Fitting a nanobody to a bacterial SCP2 domain-containing protein

How does a binder cover a greasy patch while accommodating the polar groups around it? This site on a bacterial SCP2 domain-containing protein poses that problem. Its helices expose methionines and a phenylalanine close to acidic side chains and backbone groups, which are costly to take out of water without a hydrogen-bonding partner.

The target sequence is: MGKHEDADLILKLYDLRRETVMREARNWLFTFNPTGIQDVMEVMMGEHSGHFRMVISYWDMACAMVVNGAIDEELFNQTNGEHMFVYMKVEPVLQEIRAMFDNPEFLKNLETVVKRMPNIETRIASMRARMSKFAEMRAAKAQAAATA

The starting binder, a nanobody, is: QVQLVETGGGLVQPGGSLRLSCTASGFTIGDVATNWVRQAPGKGLEWLSGITSGEGEKYYADSVKGRFTISRDNAKNTLYLQMNSLQPDDTAVYFCAKRDKRRRGSGYIYVLIIWGQGTQVTVSS

Folding the sequences together gives this model.
């Protein structure tokens, strides 16, 4: 594959996720913190079902292109990081989704690309820690505002 | 009519064991993935274990790995959950479940779960 073709695909992927409804879905994902299949079922049945499916299908599609050699993996990982965040959000319930919905291929491409990233376990742990700290700071700020 | 019926629950002391059964009718249990879930009082559903169609690969939630064993008997059309080393936190209604693969409605709603009425497990001294 040519380097310019890979860059063009990455830019097209970027443009696709700038779409208004996709931006809403991406913002919603920030608030999604599943602890079990109950949370997944609530999303699937609720108003954010389309947001969930849009974000996860977008990144699994992008990672499928990487897995199949249509996009250079190093360039993809240098120009994208959100796929690691999406994986972090869904990973706690991934086995449950695959089992309960009888879909062993669910997010297989996303998982493959993310797990091949160097030091991925440490990087995800760091990301979770930063998200927890930001949530604590936001909660403290909201509490201070309520007492003002 | 697709039906799942759970049996084998009861009262057991901490450290004890129970074997749950789930008898299927209206479908062949070996042809679909089937799962055990539970719901503790005042809590949401918790997935415990699953077994795939065909070859029957087995999966377990971390909370029950090493203590619970899923199996099925295709001749009896029955799914099992052997539960060992039970603790008070295992107290719940236990359900077996499968995905409902009906194609009514577009996309997002067709992914429904079918389960039985459940069987109560109580772990108490």
């Amino acid at each position: 594959m040519g380097k310019h073709e890979d860059a063009d695909l990455i830019l097209k992927l970027y443009d696709l996720r700038r779409e208004t409804v996709m931006r809403e879905a991406r913002n919603w994902l920030f608030t999604f913190n599943p602890t079990g299949i109950q949370d997944v079922m609530e999303v699937m049945m609720g108003e954010h079902s389309g947001h969930f499916r849009m974000v996860i299908s977008y990144w699994d599609m992008a990672c499928a292109m990487v897995v199949n050699g249509a996009i250079d993996e190093e360039l993809f990982n240098q120009t994208n990081g959100e796929h690691m965040f999406v994986y972090m959000k869904v990973e706690p319930v991934l086995q449950e989704i695959r089992a309960m919905f009888d879909n062993p291929e669910f997010l297989k491409n996303l998982e493959t690309v993310v797990k091949r990233m160097p030091n991925i376990e440490t990087r995800i742990a760091s990301m979770r820690a930063r998200m927890s700290k930001f949530a604590e700071m936001r909660a403290a700020k909201a509490q201070a505002a309520a007492t003002a | 009519q697709v039906q799942l019926v759970e049996t084998g629950g009861g009262l057991v002391q901490p450290g004890g064991s129970l074997r749950l059964s789930c008898t299927a009718s209206g479908f062949t249990i070996g042809d679909v993935a089937t799962n055990w879930v539970r719901q503790a009082p005042g809590k949401g559903l918790e997935w415990l274990s699953g077994i795939t169609s065909g070859e029957g690969e087995k999966y377990y939630a971390d909370s029950v790995k090493g203590r619970f064993t899923i199996s099925r008997d295709n001749a009896k059309n029955t799914l099992y959950l052997q539960m060992n080393s039970l603790q008070p936190d295992d107290t719940a209604v236990y359900f077996c479940a499968k995905r409902d693969k009906r194609r009514r409605g577009s996309g997002y709603i067709y992914v429904l779960i079918i389960w039985g009425q459940g069987t109560q497990v109580t772990v108490s001294s």

Residues are numbered sequentially along each chain, without an antibody numbering scheme. All structures and binding effects here are computed and would need confirming by experiment. Each design is made from, and compared with, the best so far, called the incumbent.

Could A33N with N35I, both in the CDR1 loop, strengthen binding?

Result: No, predicted binding falls sharply. In the incumbent, binder A33 rests against target D102, while binder N35 contacts target A99 and M100 and hydrogen-bonds to the A99 backbone. Isoleucine's side chain cannot make that bond, but the design has no reliable pose, and either mutation could be responsible.

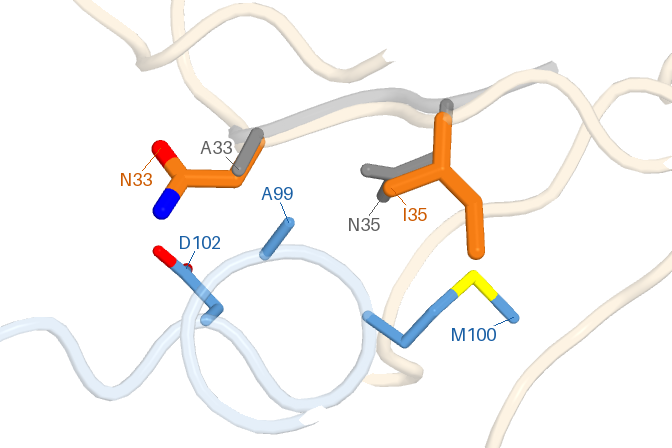
A33N and N35I are laid onto the incumbent's pose near target A99, M100 and D102, with old side chains gray, new ones orange and target residues blue. The close-ups each come from a single predicted structure, whose polar contacts are dashed; only those that persist from model to model count as bonds in the text.

Does N35I with V111I in CDR3 make this a weaker binder?

Result: Yes, it is predicted to be far weaker. Binder V111 normally lies against target F101, but this design cannot be placed with confidence. Suspicion falls on N35I, which it shares with the previous design.

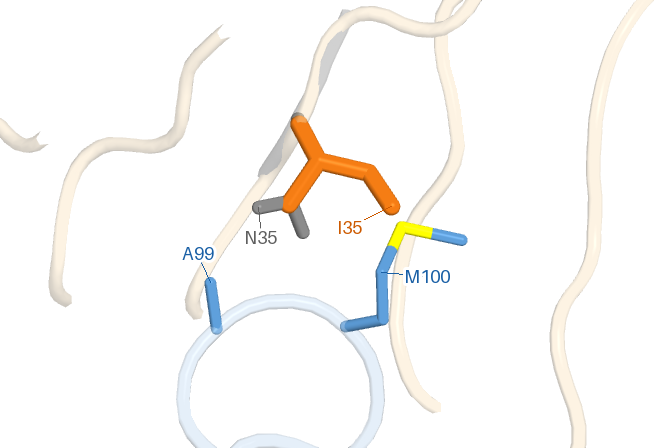
N35I is laid onto the incumbent's pose beside target A99 and M100.

If N35V were built, would it beat the incumbent?

Result: Probably not; it is expected to fall far short. No dependable pose emerges, and this time position 35 alone is responsible. A branched, nonpolar valine may be a poor substitute for an amide facing the backbone of target A99.

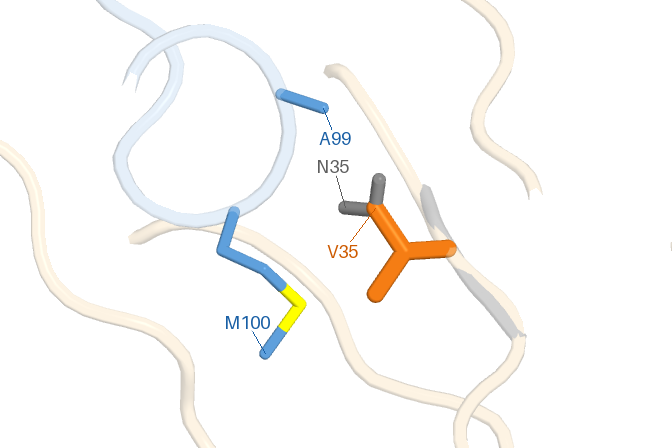
N35V is overlaid on the incumbent's pose beside target A99 and M100.

Could A33N with Y108T in CDR3 boost binding?

Result: No, modelled binding drops steeply. One mutation adds bulk beside target D102, and the other removes an aromatic ring from target R53. Either could hurt, and there is no trustworthy pose to inspect.

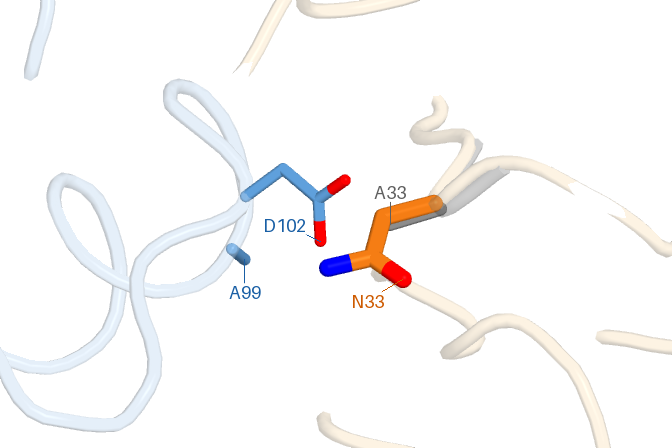
A33N is overlaid on the incumbent's pose near target A99 and D102.

Do Y59A in CDR2 and I113A in CDR3 weaken the binder?

Result: Yes, the predicted loss is large. Binder Y59 only grazes target Q95 in the incumbent, whereas binder I113 presses against target M100 and F101. Lost hydrophobic cover is a plausible cause, although the mutations come together and the new pose is uncertain.

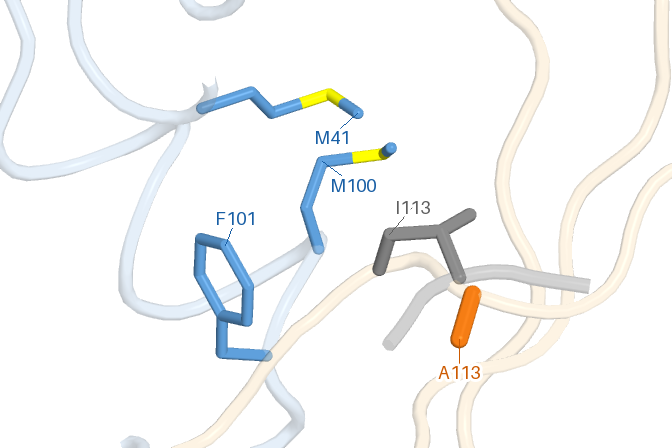
I113A is laid onto the incumbent's pose near target M41, M100 and F101.

Would a design carrying N35S outdo the incumbent?

Result: Probably not; computed binding is far poorer, with no convincing pose. Serine is polar but shorter than asparagine, so polarity alone seems insufficient. Reach and shape beside target A99 and M100 may matter too.

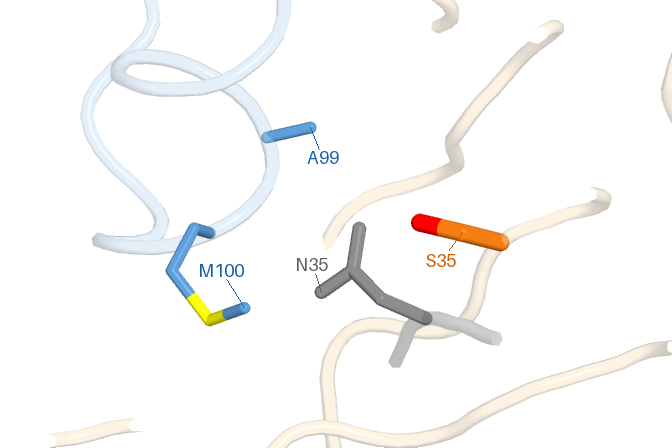
N35S is shown with target A99 and M100.

Could V111I by itself strengthen binding?

Result: No, predicted binding stays about level, so the starting design remains the incumbent. Isoleucine meets target F101 as valine does, which points to N35I as the liability in the earlier pair.

The pose does shift. Binder S53 gains hydrogen bonds to target D102, and binder E57 meets target P104. Meanwhile, binder V37 leaves target M100, and binder N35 and Y60 lose their hydrogen bonds to target A99 and Q95, respectively. The N35 bond is apparently dispensable in this arrangement.

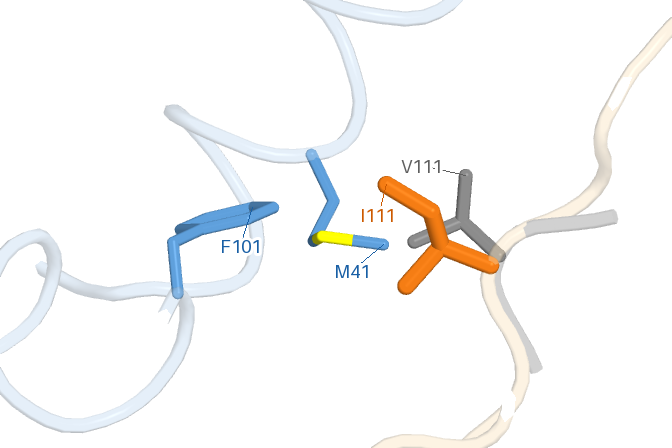
V111I is shown near target M41 and F101, with the old binder laid onto the new pose.

Do R99V and Y108F, both in CDR3, make a weaker binder?

Result: Not weaker; it is predicted to be far stronger, and both mutations carry forward. Binder R99 contacts target F101 and D102 and hydrogen-bonds to the F101 backbone, whereas valine nestles against target M100 and F101. Binder F108 gives up the tyrosine's contact with target R53 and finds no steady partner.

The pose shifts, bringing binder T52 against target D102 and letting binder S53 hydrogen-bond to it. The binder loses the same N35, V37 and Y60 interactions as with V111I. Valine plausibly suits the greasy patch better than charged arginine, but neither mutation is tested alone.

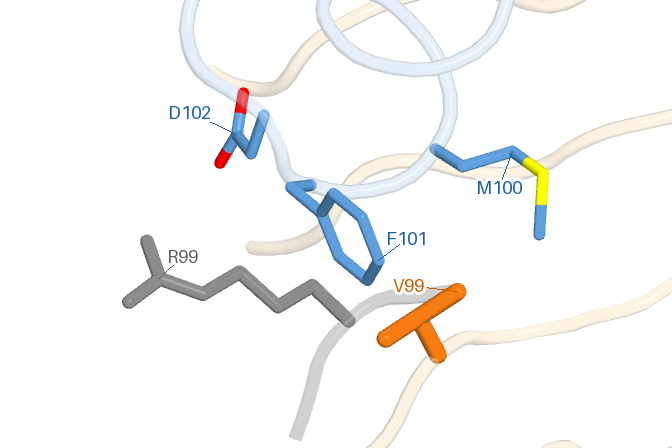
R99V is shown with target M100, F101 and D102.

Assuming L112G in CDR3 were built, would it beat this incumbent?

Result: Most likely, yes; predicted binding improves, and L112G is kept. Leucine has no lasting target contact, and glycine only brushes target M41 and M45. Nearby, however, binder Y110 settles onto target M45 and F101, while binder V111 and K101 lose their interactions with F101. Removing bulk or adding flexibility may let the loop present its tyrosine better.

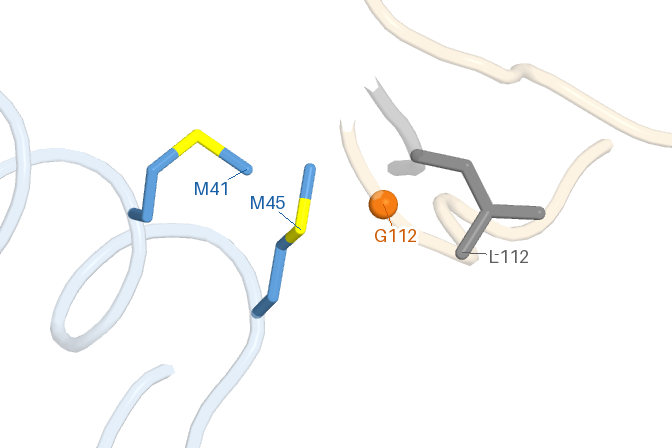
L112G is shown with target M41 and M45.

Could Y110W in CDR3 boost binding?

Result: No, binding is expected to stay about even, and tyrosine remains. Tryptophan keeps the contacts with target M45 and F101 and also reaches M44. The added contact brings no evident benefit, perhaps because tyrosine already covers the useful surface.

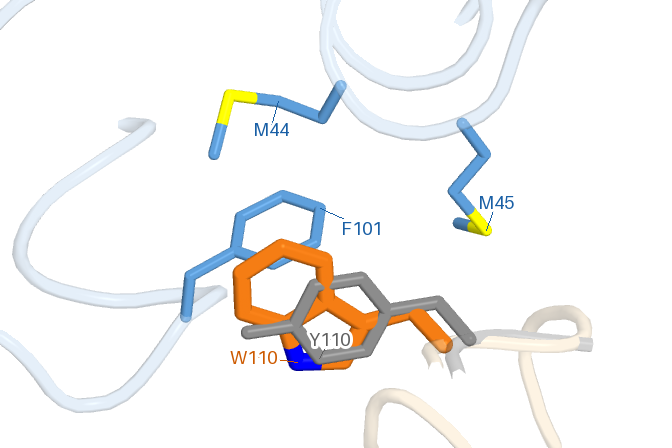
Y110W is shown with target M44, M45 and F101.

Do N35D in CDR1 and T52I in CDR2 weaken the binder?

Result: Yes, predicted binding is much weaker. Binder position 35 now only skims target M100, and position 52 leaves target D102 and P104 for A99. In the shifted pose, binder K101 gains hydrogen bonds to the target backbone, but binder W47 loses target Q95 and E96. A charge beside methionine or a lost hydroxyl beside aspartate could each be costly.

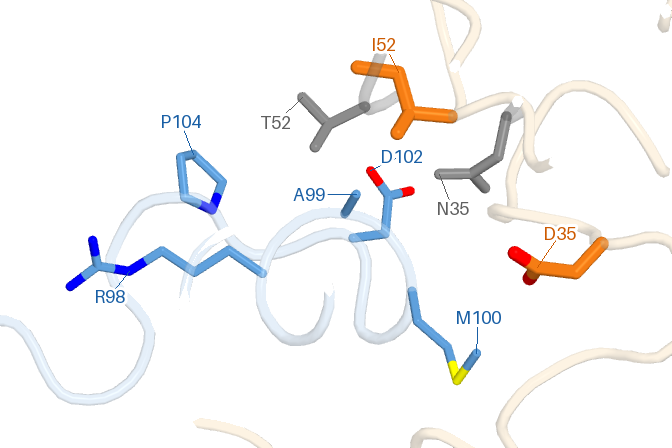
T52I and N35D are shown with target R98, A99, M100, D102 and P104.

Would I113L in CDR3 bind better than the incumbent?

Result: Probably not; the two are computed to be about even, so isoleucine stays. Leucine retains target M41 and adds target I37, which binder V37 then loses. This looks like an even trade of hydrophobic contacts.

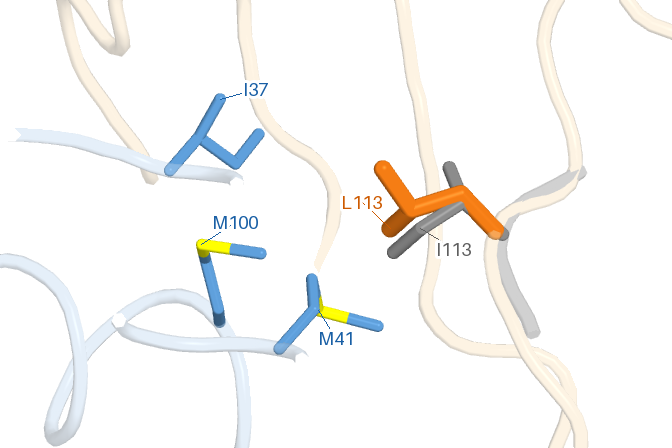
I113L is shown with target I37, M41 and M100.

Could T52R strengthen binding?

Result: No, predicted binding is greatly reduced. Arginine might seem a natural partner for target D102, yet it lies against target A99, giving up threonine's contacts with D102 and P104. As the pose shifts, the framework gains contacts with target M41 and M45, while binder N35, V37 and W47 lose target M100, I37 and Q95, respectively. The long side chain probably does not fit where threonine sits.

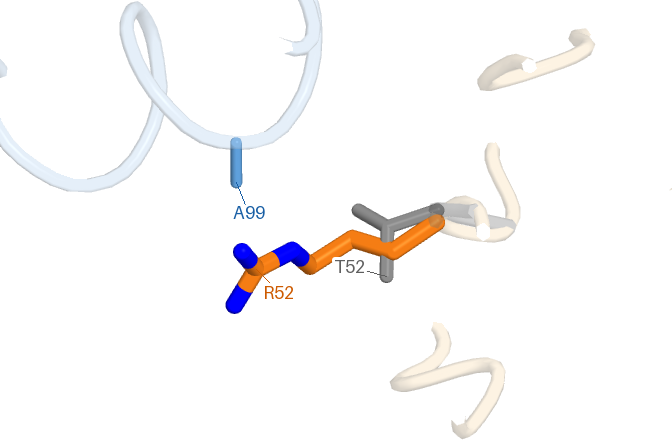
T52R is shown near target A99, with the old binder laid onto the new pose.

Does A33T with T52D make a weaker binder?

Result: Yes, a far weaker one by prediction. Binder T33 gains hydrogen bonds to target A99 and D102, but binder D52 leaves target D102 and P104 and hardly reaches A99. The shifted pose also breaks the bond from the binder's S53 backbone to target D102 and parts binder E57 from target P104. Repulsion between the aspartates may outweigh the new bonds, although A33T could share the blame.

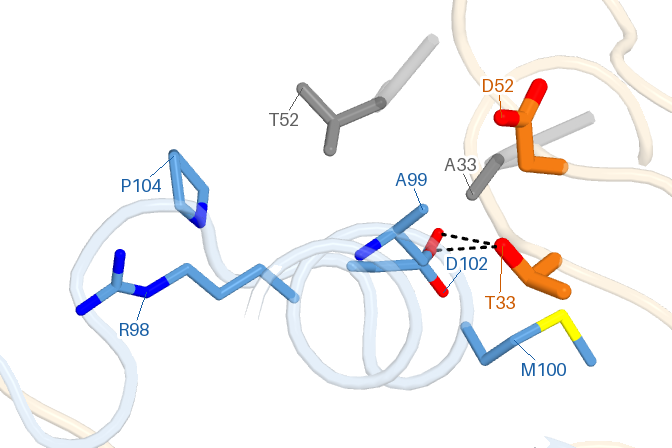
A33T and T52D are shown with target R98, A99, M100, D102 and P104.

If S53V in CDR2 were built, would it surpass the incumbent?

Result: Probably not; it is expected to fall short. Valine keeps the backbone hydrogen bond to target D102, but replaces serine's side-chain bond with a nonpolar contact. The carboxylate appears to prefer a hydroxyl partner.

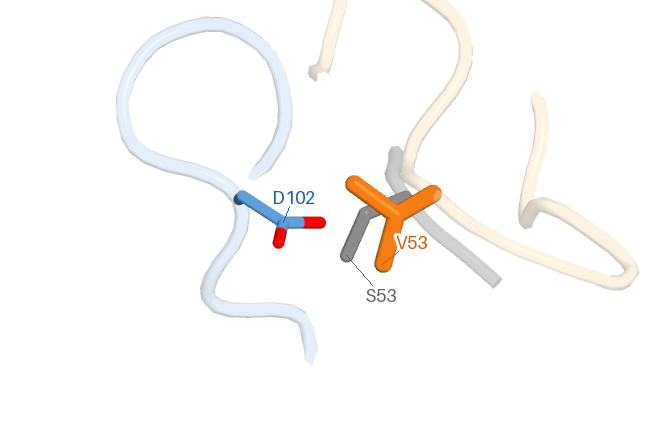
S53V is shown with target D102.

Could T52S with Y110H boost binding?

Result: No, modelled binding is far worse, and the pose is different. Binder S52 loses target D102 and P104 and only grazes A99 and M100. Binder H110 loses target M45 and F101 and scarcely meets M44. Both mutations remove nonpolar surface, which may loosen the fit, but their effects cannot be separated.

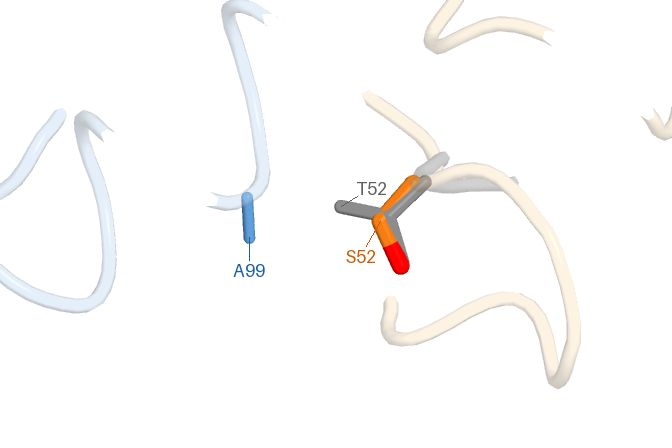
T52S is shown near target A99, with the old binder laid onto the new pose.

The best design overall carries R99V, Y108F and L112G. It has a confidently modelled interface and is predicted to bind far better than the start.

Its sequence is: QVQLVETGGGLVQPGGSLRLSCTASGFTIGDVATNWVRQAPGKGLEWLSGITSGEGEKYYADSVKGRFTISRDNAKNTLYLQMNSLQPDDTAVYFCAKVDKRRRGSGFIYVGIIWGQGTQVTVSS

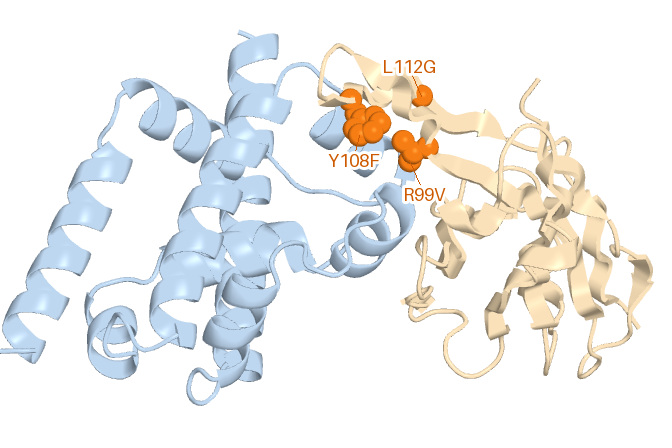
The final complex shows the target in pale blue and the binder in pale orange, with side chains that differ from the start as orange spheres.

What, then, does this target want? Over its greasy patch, the predictions favor nonpolar cover: binder V99 on target M100 and F101, tyrosine or tryptophan at binder 110 on target M45 and F101, and isoleucine or leucine at binder 113 on target M41. Glycine at binder 112 seems to help indirectly, and the evidence for V99 comes only alongside F108.

At the target's D102 and P104 loop, they favor the compact hydroxyl-bearing binder residues T52 and S53, with small A33 nearby. Binder N35 is best kept beside target M100. Binder V37, L45, W47, E57 and Y59 complete the interface, though none is tested alone.

The predictions argue against valine or serine at binder 35, arginine at 52 and valine at 53. Every paired change involving binder 33, 35 or 52 also fares poorly, as does trimming Y59 and I113 together. An added contact is a poor bargain when it pulls the binder away from those it already makes.